Interviewer: The target is a putative transcriptional regulator of the Cro/CI family: MGKSGARIDLFKKGENMNRLKGLRESKNLTVMQFIEEIRQIAPTMTATQWIAYERRGIVGYNDNFWQMIADFFHVDLGYLYGFQPEPVIRDLYAEIEFLRDENRRLTNELLEVLNE

The starting antibody Fv, numbered sequentially along its heavy (HC) and light (LC) chains, is: VH: EVQLQESGPSLVKPSQTLSLTCSVTGDSVADGFWSWIRKFPGNKLEYMGYILNPRNTNYHPSLKSRISITRDTSKNQYYLQLNSVTTEDTATYYCARGNLQYWGQGTSVTVSS VL: DIVLTQSPATLSVTPGDSVSLSCRASQSVEEPLHWYQQKSHESPRLLIKYASESLSGIPSRFSGSGSGTDFTLSINSVETEDFGMYFCQQTLQRPKTFGGGTKLEIK

Structure prediction before any mutation:
């Protein structure tokens, strides 16, 4: 009884299965400004198309495209799709990879200085 | 407003690595797409690539084996590294915001013995 | 790669003339076709985006038209500050490509 009702309540109470409008507005972007920001990955996106995603949710989970949108907003894909209740992560994986690369670069520079 | 400024060497020897810095004010390099473009002698423009974050970069296919675009968010800078340069890499290099509305002034790089 | 062919390569005009610059794509680029101006010793400046969309701060004498493979930048009543290079760019497909440019010069 309760498990079935709880799942139904979750779907009924969810405004949408995605977080797109909230994320865009948290960056203080109008739809048109957001479209300009994502031209690199969505050169043919229109304001009408994007508003449709914000109102009706993400359709056809194209993970490649939506991963790039998640990266733009600094959230994981699960949060973007509405599978997670809170943004678990800024893009910590990307920061870890950056720090690894920077450490490698600095190590190489030190070795160059030592081998003068 | 967003301002970008390129810096780096004006002369690089063949087979060395070209390293350029773009210093950004008025926006954070942690947000959005940040690009490198170059202009060859003869006015030919080439879109080299962008960085969105360290895990999400995109490079021109002809450069993919020797290009790297990185960033340092604490300095608000992003970088171009182009390995194994030849005289054909002689160009003016521009950094630009991803929608190409804001450009740096450009820096001339000559690859010569 | 999508090749953009701009014509003419050079266009000599007197201030006050109205001119049209052509950009032809090797295959359809739909609407993501943009126009840039580059004056001597300056960076490129975006004039027109998506074939025909105007931008704030760009004089109204600049306009764009076309779709698919044939695009035109029009300058109504050229002013002395308009001389320089003009480039088209497509952003529909990777790699993003630029045209070879048209030089607008004083007659």

Designer: Every structure and outcome here reflects a computed view of the interface, not a lab measurement.

Interviewer: HC F33 rests against target Q40 and I41, HC R55 pairs with target D91 and touches Y93, and LC L92 grazes target P43 and T44. Could HC F33L, HC R55S and LC L92F tighten the hold?

Designer: No, the predicted hold is far looser, with no reliable placement of the binder. Losing an aromatic ring and a salt bridge may both contribute.

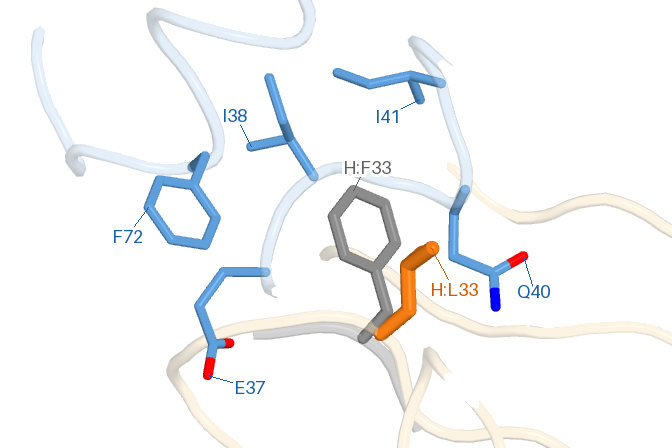
HC F33L is overlaid near target Q40 and I41, with the old side chain gray, the new orange and the target's residues blue. Throughout, dashed lines are the polar contacts of just the one model drawn; the discussion ignores those that don't recur across predictions.

Interviewer: Imagine HC R55N, LC Y50S and LC L92Y instead. Two of those positions are familiar, while LC Y50 lies against target R39 and P43, hydrogen bonding to both. How would affinity compare?

Designer: Predicted affinity is far lower, and the complex is uncertain. Serine probably cannot span tyrosine's contacts, though the other swaps may matter too.

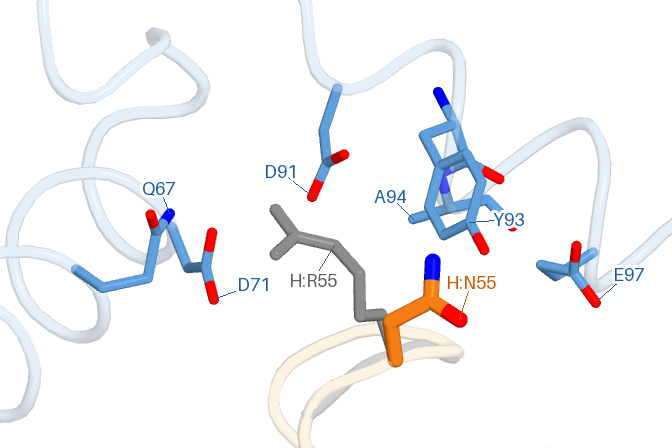
HC R55N is overlaid near target D91 and Y93.

Interviewer: HC N99 only brushes target E36 and Q40. What follows from HC N99Y with HC F33E and LC L92F?

Designer: Decline, predicted to be large. No dependable structure emerges, but glutamate would plausibly sit badly between greasy target I41 and acidic E37.

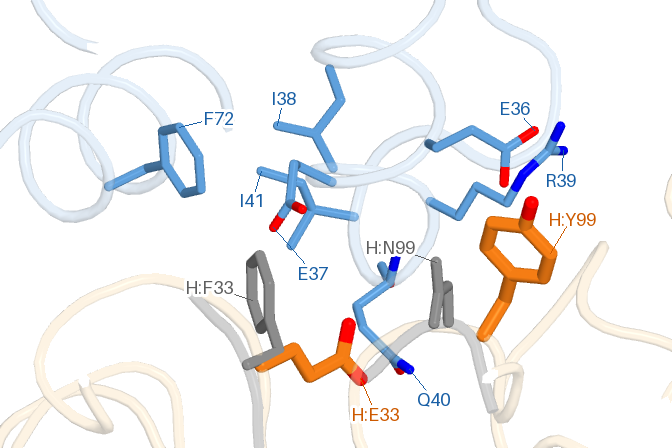
HC F33E and HC N99Y are overlaid near target E36, Q40 and I41.

Interviewer: HC G32 lies just within reach of target E37 and F72. Does HC G32Y, with HC R55N, make the binder stickier?

Designer: No, it is predicted to be less sticky, without a trustworthy pose. Tyrosine may crowd the site, or the salt bridge to target D91 may be missed.

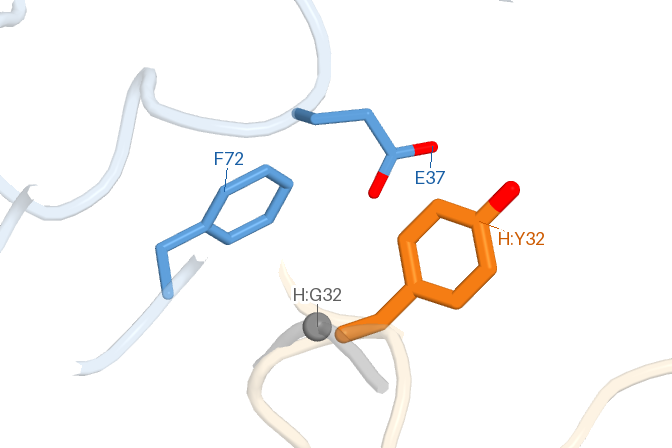
HC G32Y is overlaid near target E37 and F72.

Interviewer: LC K96 hydrogen bonds to target Q40, which HC F33 also touches. Assume HC F33Y and LC K96N. Is binding predicted to drop?

Designer: Yes, sharply, and the new contacts are unresolved. The added hydroxyl and the shorter asparagine could each disturb the fit around target Q40.

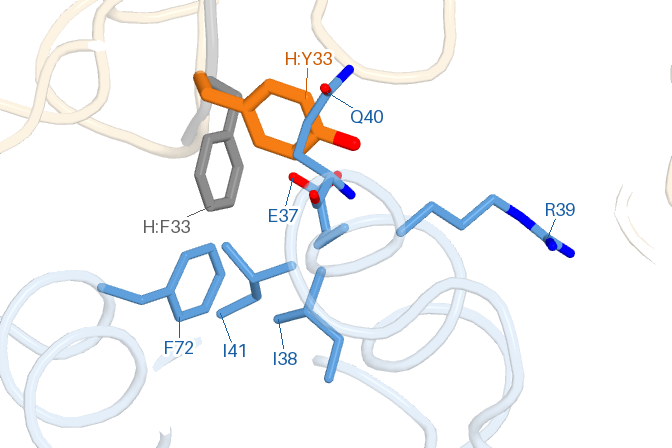
HC F33Y is overlaid near target Q40 and I41.

Interviewer: HC D31 forms a salt bridge with target K27 and a hydrogen bond with H74, while HC Y50 leans on target Q40. Could HC D31F, HC Y50F and HC N99M tighten the hold?

Designer: No, the modelled hold stays similar, so the starting design remains the current lead. HC F31 meets target K27 and F72, HC F50 keeps target Q40, and HC M99 reaches target R39. HC N53 gains a hydrogen bond to target D71, while HC R55 leaves target Y93. New packing may offset the lost polar bonds.

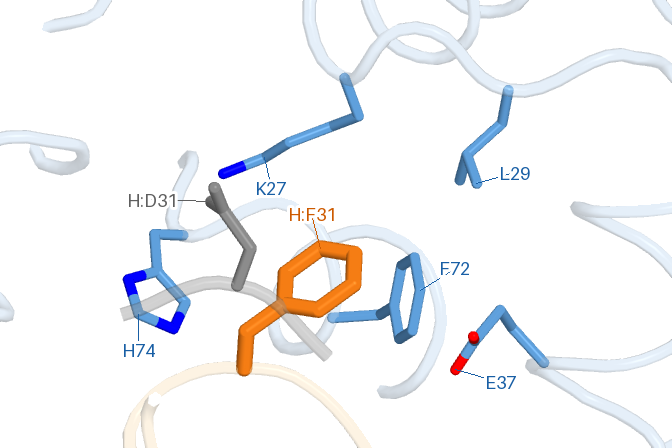
HC D31F is shown with target K27, F72 and H74.

Interviewer: Imagine only HC F33R, replacing the ring against target Q40 and I41. How would affinity compare?

Designer: It is predicted to be far lower, with no convincing pose. This swap alone is enough, suggesting that the patch suits a flat, nonpolar ring over a flexible charged chain.

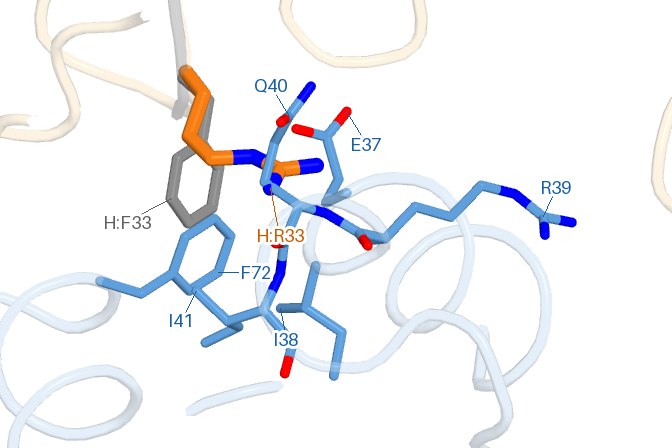
HC F33R is overlaid near target E37, Q40 and I41.

Interviewer: HC R97 makes a salt bridge with target E37. What is your word for HC R97Y with HC R55N and LC Y50G?

Designer: Decline, and a steep one in the prediction. The binder's position is unclear, but removing two salt bridges and the ring against target R39 and P43 is a likely cause.

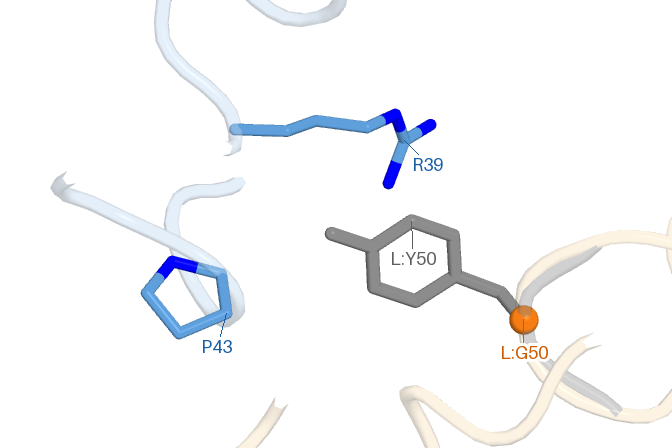
LC Y50G is overlaid near target R39 and P43.

Interviewer: HC A30 hydrogen bonds through its backbone to target H74. Does HC A30R make the binder stickier?

Designer: Yes, it is predicted to be stickier and becomes the current lead. Arginine keeps that bond and adds packing against target H74, while HC D72 meets target D101. The added contact apparently outweighs the nearby positive charge of target R90.

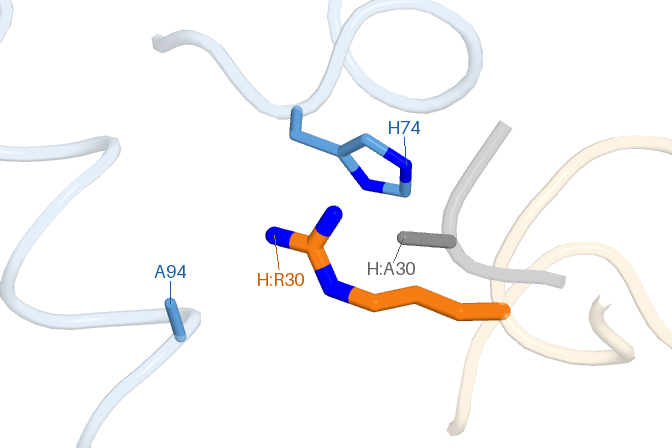
HC A30R is shown with target H74 and A94.

Interviewer: HC N53 sits against target D71, and LC R94 has no stable partner. With HC N53S and LC R94Q, is binding predicted to drop?

Designer: No, it is predicted to rise, and both swaps join the current lead. HC S53 keeps the packing and hydrogen bonds to target D71, LC Q94 skims target Q40, and HC D72 loses target D101. A small hydroxyl plausibly suits the carboxylate, but neither swap is isolated.

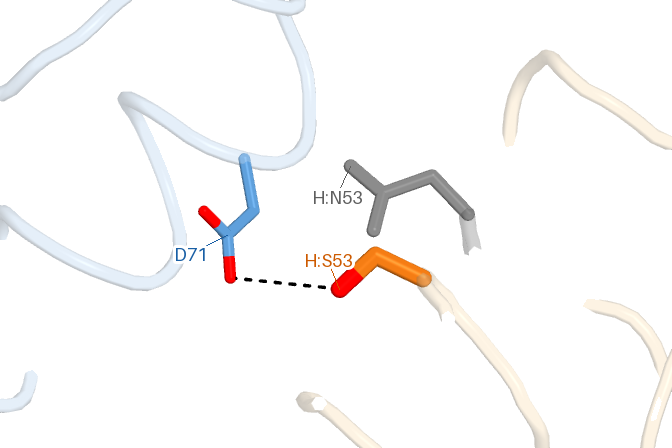
HC N53S is shown with target D71.

Interviewer: HC F33 now touches target E37, Q40 and I41, and HC N56 hydrogen bonds to target D71. Could HC F33G and HC N56G strengthen the hold?

Designer: No, the computed hold is much looser, with no settled pose. Glycines remove both side chains and may also slacken the loops.

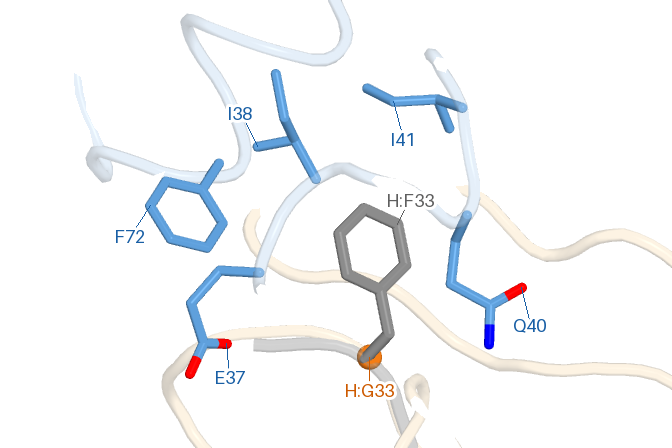
HC F33G is overlaid near target E37, Q40 and I41.

Interviewer: Picture the current lead with HC G32F, HC F33I and HC R97K. These alter the glycine grazing target F72, that same ring, and the salt bridge to target E37. How does affinity compare?

Designer: Expected affinity is far lower, and no reliable complex emerges. Keeping hydrophobicity and charge may not replace shape and reach, and the bulk at HC 32 could clash.

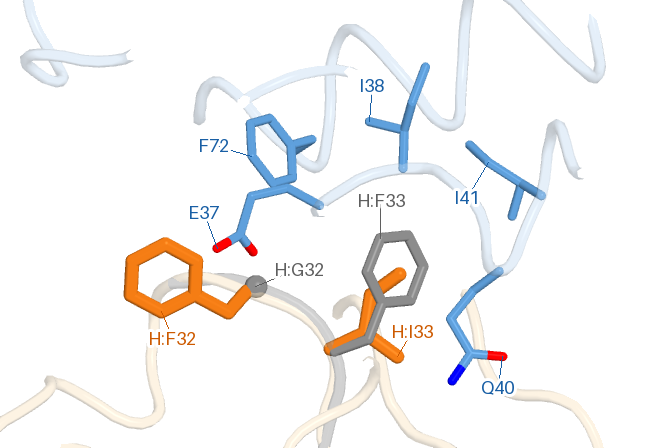
HC F33I and HC G32F are overlaid near target E37, I41 and F72.

Interviewer: HC N56 bonds to target D71, HC R97 to target E37, and LC Y50 to the backbone of target P43. Can you sum up HC N56D, HC R97H and LC Y50S?

Designer: A large predicted decline, with the contacts undetermined. Aspartate may repel target D71, while histidine and serine probably fall short of the old partners.

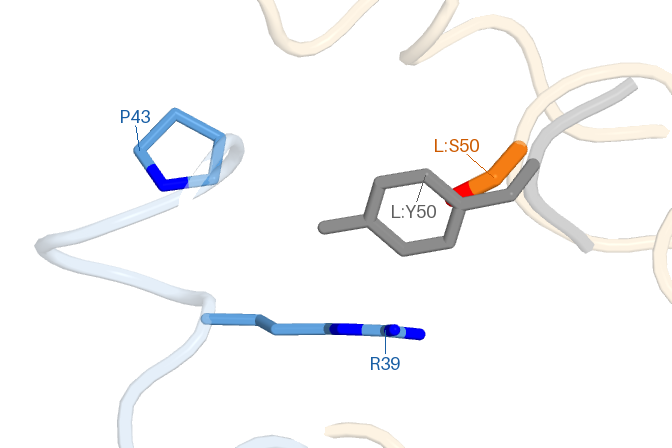
LC Y50S is overlaid near target R39 and P43.

Interviewer: HC R30 rests on target H74, while HC S53 and LC K96 hydrogen bond to target D71 and Q40 respectively. Is a design with HC R30T, HC S53N and LC K96M stickier?

Designer: No, it is modelled as far less sticky, without a credible pose. Methionine cannot supply lysine's hydrogen bond, and replacing two retained swaps may add to the cost.

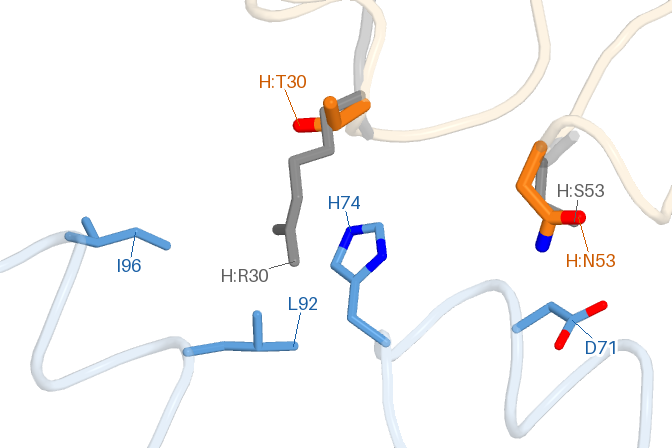
HC R30T and HC S53N are overlaid near target D71 and H74.

Interviewer: In the current lead, HC R55 has no lasting target contact. Assume HC R55Y alone. Does binding fall?

Designer: No, it is predicted to stay level, and the swap is not kept. Tyrosine lies against target R90 and D91, HC N56 meets target M68, and HC R71 pairs with target D91. These contacts don't explain the lack of gain.

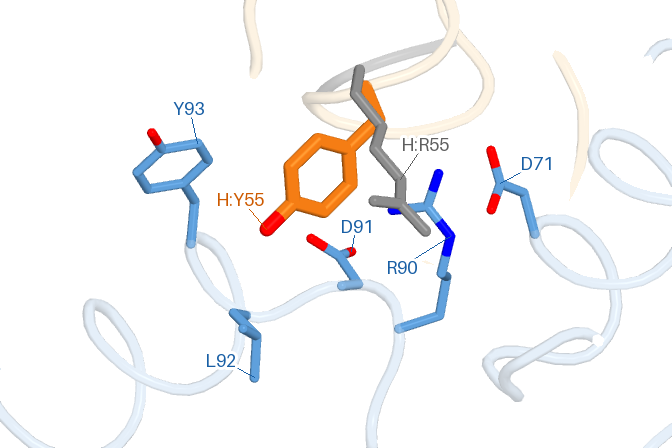
HC R55Y is shown with target R90 and D91.

Interviewer: HC G98 bonds through its backbone to target Q40, HC G32 brushes target F72, and LC Y50 covers target R39 and P43. Could HC G32A, HC G98D and LC Y50F tighten the hold?

Designer: No, the predicted hold is far weaker and the pose doubtful. The glycine sites may lack room, and phenylalanine has no hydroxyl for the backbone of target P43.

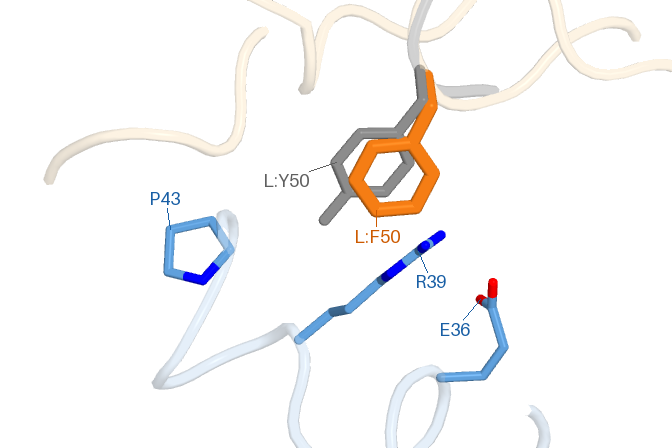
LC Y50F is overlaid near target R39 and P43.

Interviewer: HC N56 hydrogen bonds to target D71, HC N58 has no steady partner, and LC P32 sits on target P43. Imagine HC N56S, HC N58L and LC P32V. How would affinity compare?

Designer: Predicted affinity is higher, and all three are kept. HC S56 retains the bond while nestling against target M68 and D71, and HC Y50 also reaches target M68. HC L58 stays unengaged, and LC V32 only grazes target P43 and T44. A closer fit around target M68 may help, though no single swap can claim the gain.

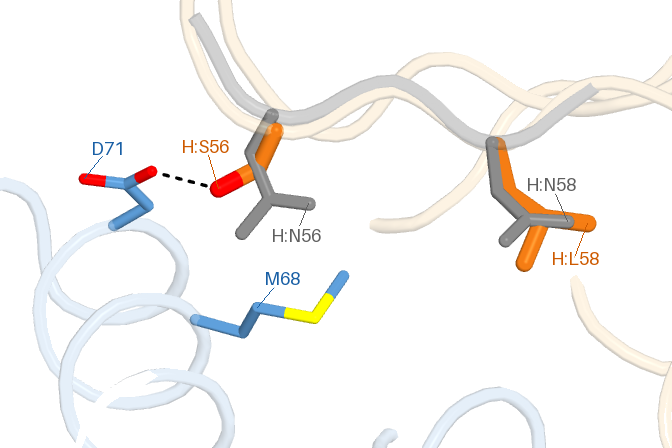
HC N56S and HC N58L are shown with target M68 and D71.

Interviewer: Which design is best overall?

Designer: The one carrying HC A30R, N53S, N56S and N58L with LC P32V and R94Q: VH: EVQLQESGPSLVKPSQTLSLTCSVTGDSVRDGFWSWIRKFPGNKLEYMGYILSPRSTLYHPSLKSRISITRDTSKNQYYLQLNSVTTEDTATYYCARGNLQYWGQGTSVTVSS VL: DIVLTQSPATLSVTPGDSVSLSCRASQSVEEVLHWYQQKSHESPRLLIKYASESLSGIPSRFSGSGSGTDFTLSINSVETEDFGMYFCQQTLQQPKTFGGGTKLEIK

Its predicted binding is far better than the starting design's, with moderate confidence in the interface.

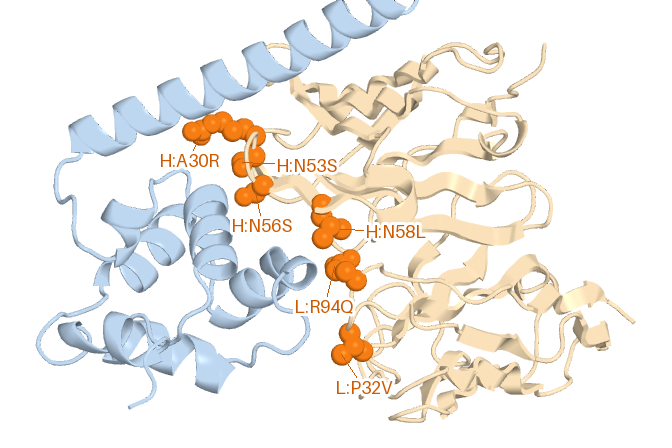
The final complex shows the target pale blue, the binder pale orange and the changed side chains as orange spheres.

Interviewer: What does this target want from a binder?

Designer: The predictions favor phenylalanine at HC 33 against target Q40 and I41, with HC G98 and LC K96 hydrogen bonding to target Q40. They favor tyrosine at LC 50 for target R39 and P43, and arginine at HC 97 for target E37, although evidence beyond HC 33 comes from combined swaps.

Gains accompany arginine at HC 30 beside target H74 and small hydroxyls at HC 53 and 56 around target D71. The final model also pairs framework HC R71 with target E97 and D101, and HC D72 with target R105, though no swap tests those positions.

Above all, the predictions argue against replacing HC F33. More tentatively, they discourage enlarging HC G32 or G98, or placing an acid beside target D71.